# Redesigning a minibinder against a pectate lyase superfamily protein

The target is a pectate lyase superfamily protein domain-containing protein from rosids.

Target sequence: MPGNTQTRIVNSYMDYTGIVAEDPVQLHISSSFFLGDAFIVLKSINGVAKGVYIVDNLFSGKNNGVEIVKLDQSNGAFKQIDKVFVDRNTVQGMNTRATIARASMQGNGTWTVDFSSILLFPNLIKHVQYSFSASGSSFPNHALRNVSENRVVIESDVAVPATVFVTVDQGVTS

Starting binder sequence: GPYINVQKLPGANTLIVEIIDEKEKRVSFYLINMEGVSEEDIIERIREIVKESGYDPKTQEELFEEAKKQYLEAMKQ

In silico complex, binder last:
């Protein structure tokens, strides 16, 4: 029966204790409380992270700069990364990490949005969506110009003031 | 002193390893993916987990031998 290989941690309390998940496959951590700077480590032993869902949890810490989810690649890089979702977690007194991130930026002609402080993987943006919001009556051309190293560059054909709203996603492959 | 629990999740290829230190109010919690991994390699992962705990060598030896025993017993089921 498919599904008997899943690991689920739901509605659980983790006081000062995190979780180290090695080569996680079909791992669900949801609706749980990570208190006192408790965090999750995804550790590569054989380079696998597939079907990981760290969603709808509360992480609460003491403003020590602790990231809610970390990668440990000291024993080798992750080689098979597929469907890793870290999203919709509430973060208080800790640093957010996610595989889906959103930002807006006011700018003029060129917008470089850097997600490196939020995205979990260092270079794995799979999808970008953006909207372009300019005041006034002009209709400038604009385009996504570059996606690399967790940075997104949008340019317009003429210099106009506008706000871009960008969503990036490391979890879904089209 | 610290103690260790090792258990296999029913219906899953996941081993849970916990090192519990009630005096220091600390728990280390590991989820090990056993899929496609030999018994020898799982035992080595347990050894490394115990080593990473940072306890003195005698305590590490005691934790590891207990964890290995619990792992082998869990796999018989």
């Amino acid at each position: 029966m498919p599904g008997n290989t899943q690991t689920r941690i739901v509605n659980s309390y983790m006081d000062y204790t995190g979780i180290v998940a090695e080569d996680p496959v079909q791992l669900h951590i949801s609706s749980s409380f990570f208190l006192g700077d408790a965090f999750i480590v995804l550790k590569s032993i054989n380079g696998v992270a597939k079907g990981v869902y760290i969603v709808d949890n509360l992480f609460s810490g003491k403003n020590n700069g602790v990231e809610i989810v970390k990668l440990d690649q000291s024993n080798g890089a992750f080689k098979q990364i597929d469907k890793v979702f870290v999203d919709r977690n509430t973060v208080q007194g800790m640093n957010t990490r996610a595989t889906i991130a959103r930002a807006s930026m006011q700018g003029n002609g060129t917008w470089t949005v850097d997600f490196s402080s939020i995205l979990l993987f260092p270079n794995l943006i799979k999808h970008v969506q953006y909207s372009f919001s300019a005041s006034g009556s002009s209709f400038p051309n604009h385009a996504l110009r570059n996606v690399s190293e967790n940075r997104v560059v949008i340019e317009s054909d003429v210099a106009v003031p506008a706000t871009v709203f960008v969503t990036v996603d490391q979890g879904v492959t089209s | 002193g610290p103690y260790i629990n090792v258990q296999k999740l029913p219906g899953a290829n996941t081993l849970i390893v916990e090192i519990i230190d009630e005096k220091e109010k600390r728990v280390s919690f590991y989820l090990i993916n056993m899929e496609g991994v030999s018994e020898e390699d799982i035992i080595e992962r347990i050894r490394e987990i115990v080593k990473e705990s940072g306890y003195d060598p005698k305590t590490q030896e005691e934790l590891f031998e207990e964890a290995k025993k619990q792992y082998l017993e869990a796999m018989k089921q």

All structures and binding outcomes here are computed predictions, with no experiments behind them.

## The binder's third strand and its surroundings

The first mutant combines V27P, S28F and R45D. In the starting binder's third strand, V27 touches and hydrogen-bonds to target T17, while S28 has no stable partner. R45, in the first helix, forms a salt bridge with target E22 and rests against target I45. Swapped into the starting design, these mutations boost predicted binding, and the mutant becomes the incumbent.

P27 makes a backbone hydrogen bond with target G18, and F28 covers target G18, I19, V20, F39 and V41. That largely nonpolar contact may outweigh the repulsion between D45 and target E22, though no mutation is tested alone.

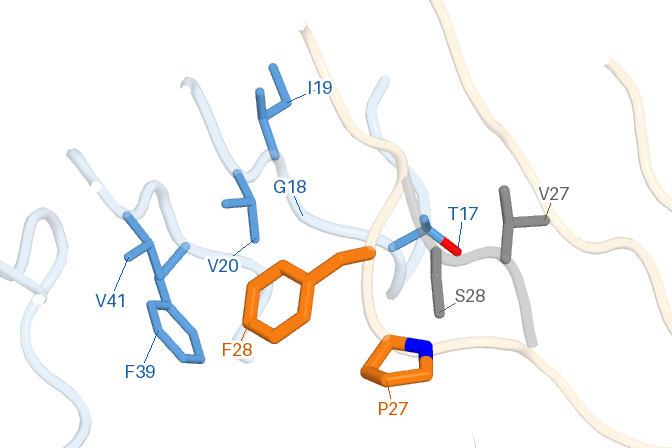
S28F and V27P near target G18, V20 and F39, with old side chains gray, new ones orange and target residues blue. Dashes in these pictures mark polar contacts in a single prediction; the description keeps to bonds found in a majority of the models.

Next come N13D, T14V and K25G. N13 has no lasting contact, T14 hydrogen-bonds to target T7, and K25 lies against target Y16. Here's the takeaway: predicted binding deteriorates sharply. D13 gains a backbone hydrogen bond to target N4, but V14 cannot replace the hydroxyl's bond and G25 loses Y16. Glycine's flexibility may also loosen the strand.

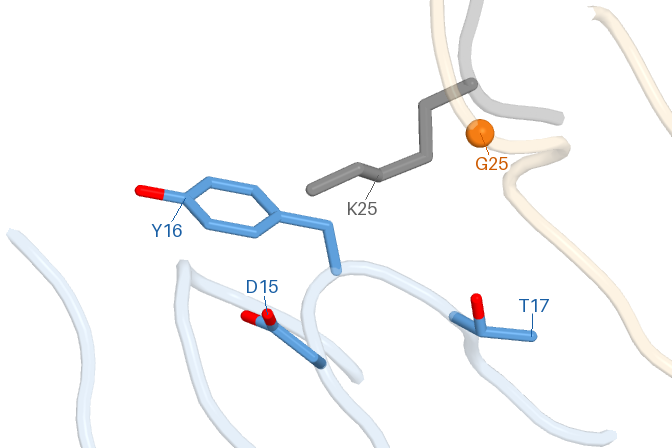
K25G beside target D15, Y16 and T17.

K25V, E35F and D45T alter the lysine on target Y16, a loop glutamate without a partner, and the aspartate near target E22. The predicted association is strongly disfavored relative to the incumbent. V25 keeps Y16, F35 reaches target G3, and T45 removes the repulsion, so the contacts do not explain the loss.

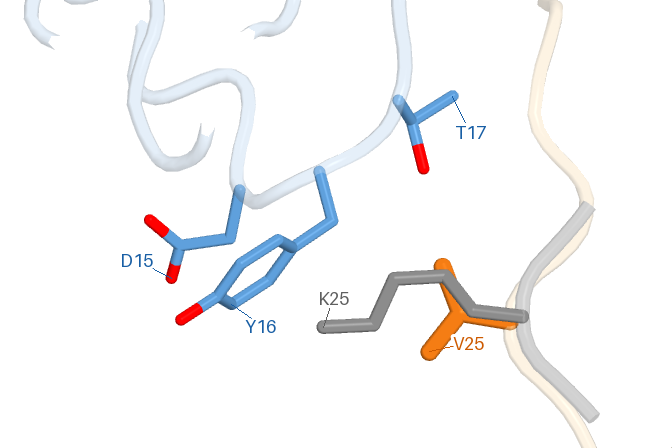
K25V beside target D15, Y16 and T17.

F29T accompanies D45N, again next to target E22. F29 rests on target M14 and I19 and pairs its backbone with target G18 and V20. Relative to the incumbent, the pair seems to strongly disfavor complex formation in the model. T29 keeps the backbone bonds and N45 hydrogen-bonds to E22, but the ring's contacts vanish, suggesting that strand pairing needs nonpolar support.

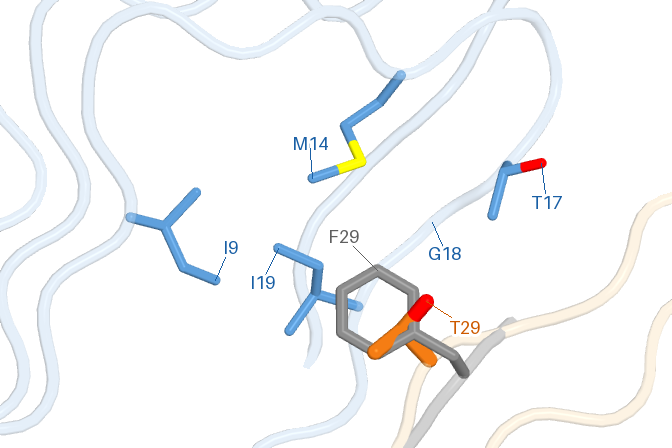
F29T near target M14, G18 and I19.

In N13D, Y30F and I32V, the original N13 is unengaged, Y30 lies on target V20, and I32 grazes target E22. Here the mutations greatly lower predicted binding. F30 and V32 keep similar contacts and D13 only brushes target T5, but binder R26 and P27 lose their backbone bonds to target T17 and G18. That end of the strand may be fraying.

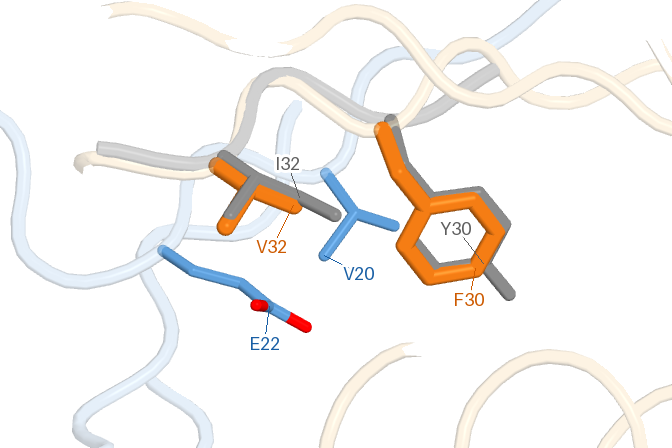
Y30F and I32V beside target V20 and E22.

K25M, L31F and E35Q replace the lysine on target Y16, the leucine on target I19 and A21, and the free loop glutamate. Swapped into the incumbent, they severely impair predicted binding. M25 retains Y16, Q35 stays unengaged, and F31 additionally reaches target T7, I9 and L27. However, binder F29 loses target I19 and R26 loses its bond to target T17, so the larger ring may displace its neighbors.

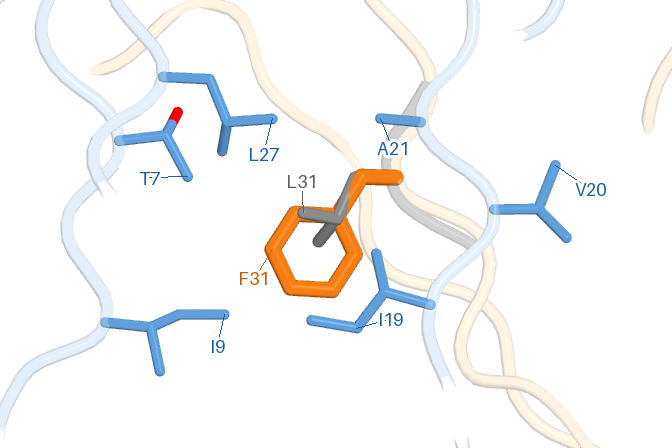
L31F among target T7, I9, I19, A21 and L27.

## The binder's loops

L9R changes a loop leucine resting on target T7, while D45L removes the charge near target E22. The takeaway is that predicted binding falls steeply. The binder shifts, with R9 meeting target N95 and S117 and L45 finding no partner. Losing leucine's nonpolar contact may help unseat the original arrangement.

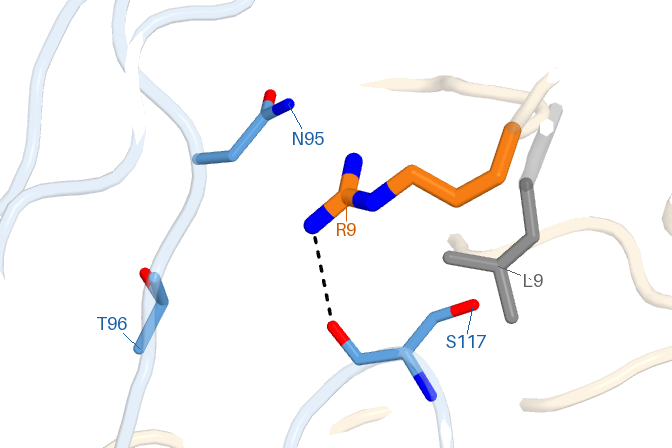
L9R near target N95, T96 and S117, with the old binder laid onto the new pose.

T14V returns, now with V37R. T14 hydrogen-bonds to target T7, and V37 only skims target N46. For this binder, the predicted association is favored over the incumbent, so both mutations carry forward.

V14 hardly reaches T7, but R37 forms a salt bridge with target E22 and lies along target I45, as R45 once did. Arginine is the likelier contributor, offering a charged tip for the glutamate and a hydrocarbon stem for the isoleucine.

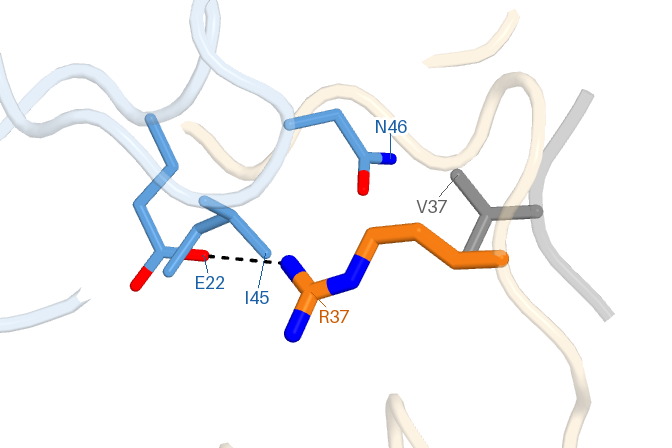
V37R near target E22, I45 and N46.

N13S, I20P and G36N follow. Binder N13 and I20 have no stable partners, and G36 grazes target N46. Relative to the incumbent, the trio seems to favor complex formation in the model, and all three are kept.

S13 pairs its backbone with target N4, while P20 and N36 add no direct contact. Binder V14 settles on target T5, and E24 and R26 engage target Y16, although K25 loses its hold on target D15 and Y16, and R26 its bond to target T17. Better-seated loops may explain the gain.

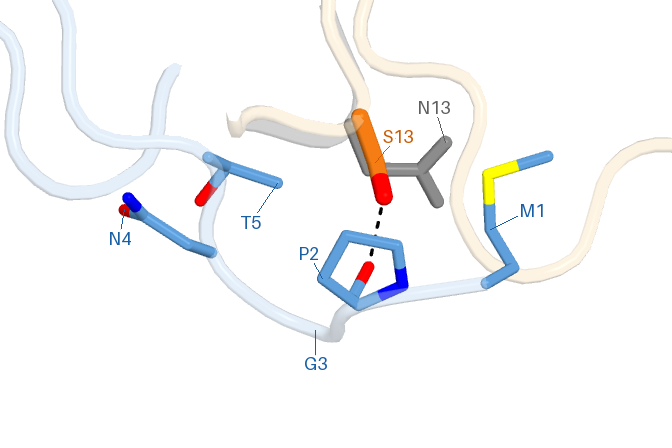
N13S beside target G3, N4 and T5.

## The target strand from Y16 to E22

R26W and F28M come with M75W, at a helix position that makes no stable contact. R26 touches target Y16, T17 and F39 and hydrogen-bonds to the backbone of target D37, while F28 covers target G18 and F39. Here predicted binding drops. M28 keeps both partners and W75 finds none, but W26 loses F39 and D37. Arginine's reach and hydrogen-bonding tip probably fit better.

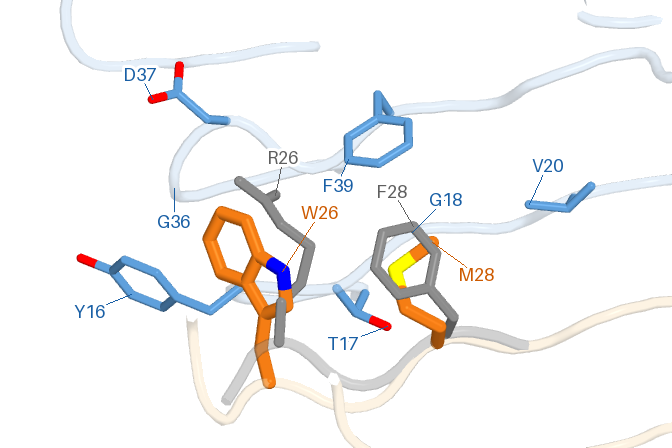
R26W and F28M near target Y16, G18, D37 and F39.

The next mutant carries E24A, K25E and L31K. E24 makes a backbone hydrogen bond to target Y16, K25 brushes that tyrosine, and L31 sits on target I19 and A21. Swapped into the incumbent, these mutations badly impair predicted binding. No reliable arrangement of the complex emerges. Burying lysine's charge in a nonpolar site is one plausible cause.

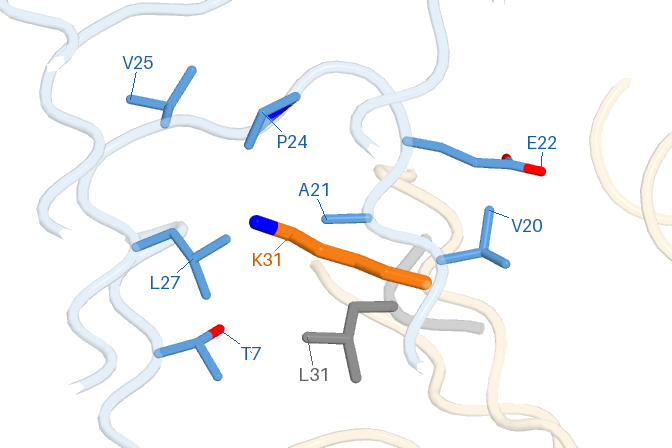
L31K near target V20, A21 and L27, with the mutant laid onto the earlier design's pose.

P27V, F28S and R37V restore three starting residues. P27 pairs with target G18, F28 covers target G18 and F39, and R37 engages target E22 and I45. The takeaway is a large decline in predicted binding. V27 adds backbone pairing with target Y16, but S28 loses F39 and V37 loses the salt bridge. The extra pairing apparently cannot replace those side chains.

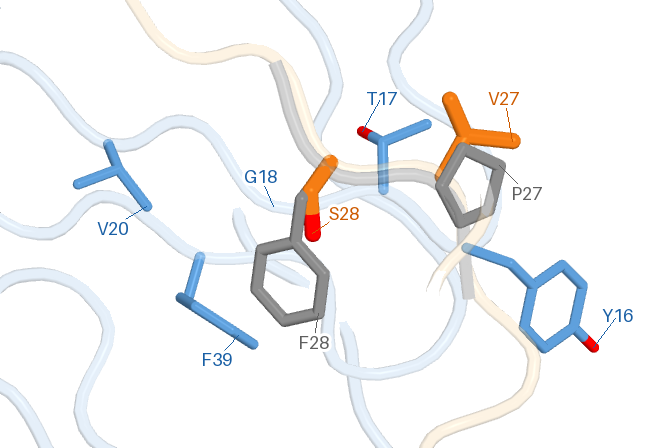
P27V and F28S near target Y16, G18 and F39.

F29Y and Y30K change neighboring rings, F29 now resting on target T17 and Y30 on target V20. The predicted association is heavily disfavored relative to the incumbent. The complex has no dependable modelled structure, so contacts offer no explanation, though added polarity may suit this stretch poorly.

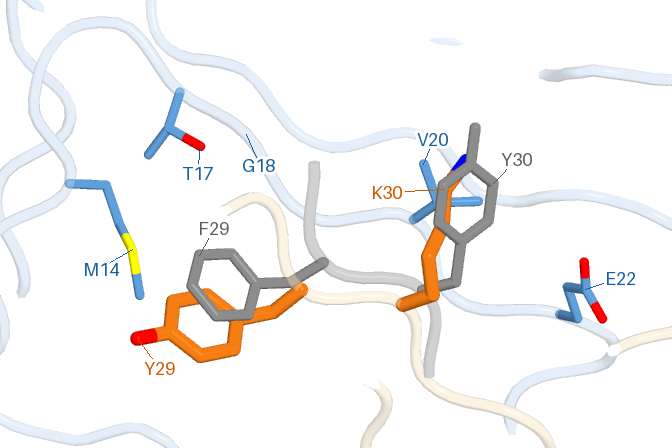
F29Y and Y30K near target T17, G18, V20 and E22.

## The target strand and its N-terminal loop

In A12E, R26K and R37L, the original A12 skims target N4 and Q6. R26 spans target Y16, T17, D37 and F39, and R37 engages target E22 and I45. Relative to the incumbent, the set seems to strongly disfavor complex formation in the model. E12 makes only glancing contact, K26 keeps the packing without the D37 bond, and L37 loses both partners. Both arginines' polar interactions probably matter.

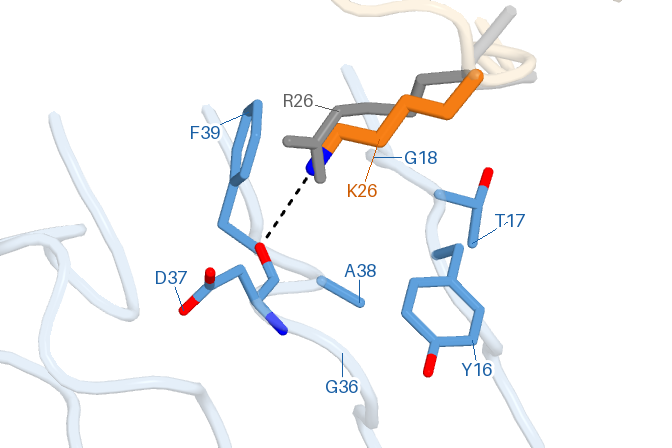
R26K near target Y16, T17, D37 and F39.

G11S and Y30I alter a loop glycine whose backbone bonds to target N4 and the tyrosine on target V20. Here the pair sharply lowers predicted binding. I30 keeps V20 and adds target E22, but S11 loses N4, as does binder S13, while V14 and E35 leave target T5. The loop may need a shape that glycine adopts more easily.

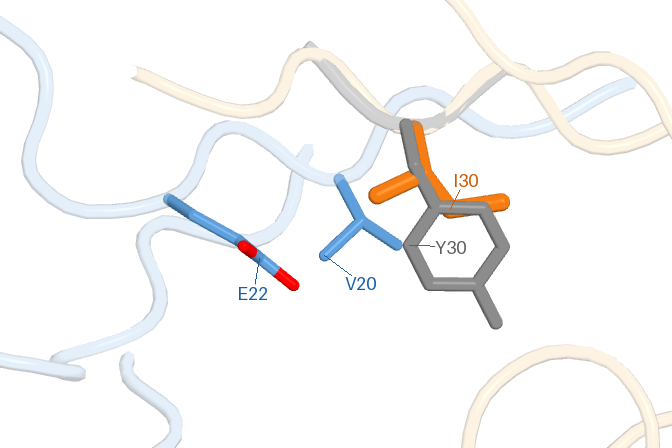
Y30I beside target V20 and E22.

A12Q, F28L and I32T change the alanine near target N4 and Q6, the ring on target G18 and F39, and the isoleucine grazing target E22. Swapped into the incumbent, they impair predicted binding. L28 keeps its partners and T32 hydrogen-bonds to E22, but Q12 contacts the target only lightly, and binder L9 and S13 lose target T7 and N4. A disturbed loop or poorer coverage by leucine could be responsible.

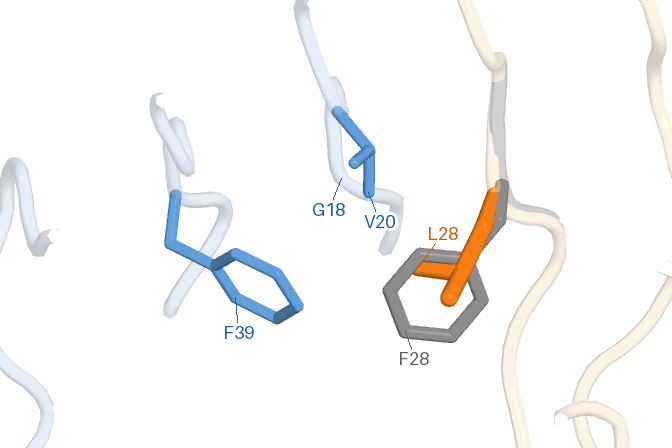
F28L near target G18, V20 and F39.

## The whole interface

The best design carries N13S, T14V, I20P, V27P, S28F, G36N, V37R and R45D, and is predicted to bind far better than the starting binder.

Final binder sequence: GPYINVQKLPGASVLIVEIPDEKEKRPFFYLINMENRSEEDIIEDIREIVKESGYDPKTQEELFEEAKKQYLEAMKQ

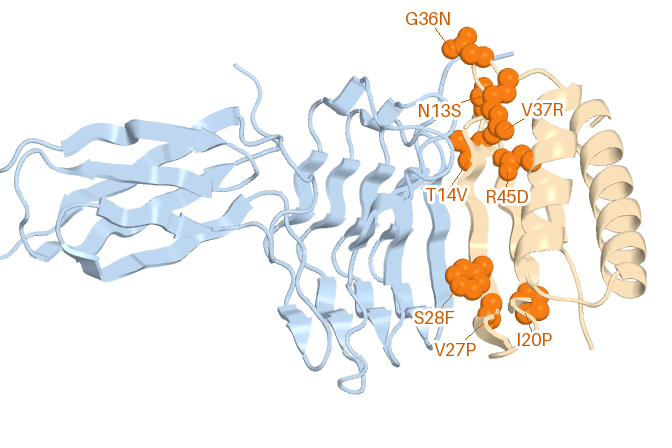
The final complex, with the target pale blue, the binder pale orange and side chains that differ from the start as orange spheres.

Because the mutations come in groups, individual preferences are inferences. The predictions favor a strand whose backbone, at binder positions 27, 29, 31 and 33, pairs with target G18, V20 and E22. Its side chains should supply nonpolar cover: phenylalanine at 28 for target G18 and F39, phenylalanine at 29 for target T17, tyrosine at 30 for target V20, and leucine at 31 for target I19 and A21.

Arginines suit both flanks, with R26 reaching target Y16, F39 and the D37 backbone, and R37 meeting target E22 and I45. Binder E52 adds a salt bridge to target K43. Near the target's N-terminus, the predictions favor small residues at 11 to 13 that allow backbone bonds to target N4, with L9 and V14 resting on target T7 and T5.

They argue against charges at 30 or 31, polar replacements at 29, extra bulk at 31, and losing the ring at 28 or either arginine. D45 remains despite its like charge with target E22, since every mutant that replaces it, always alongside other mutations, is predicted to bind far worse.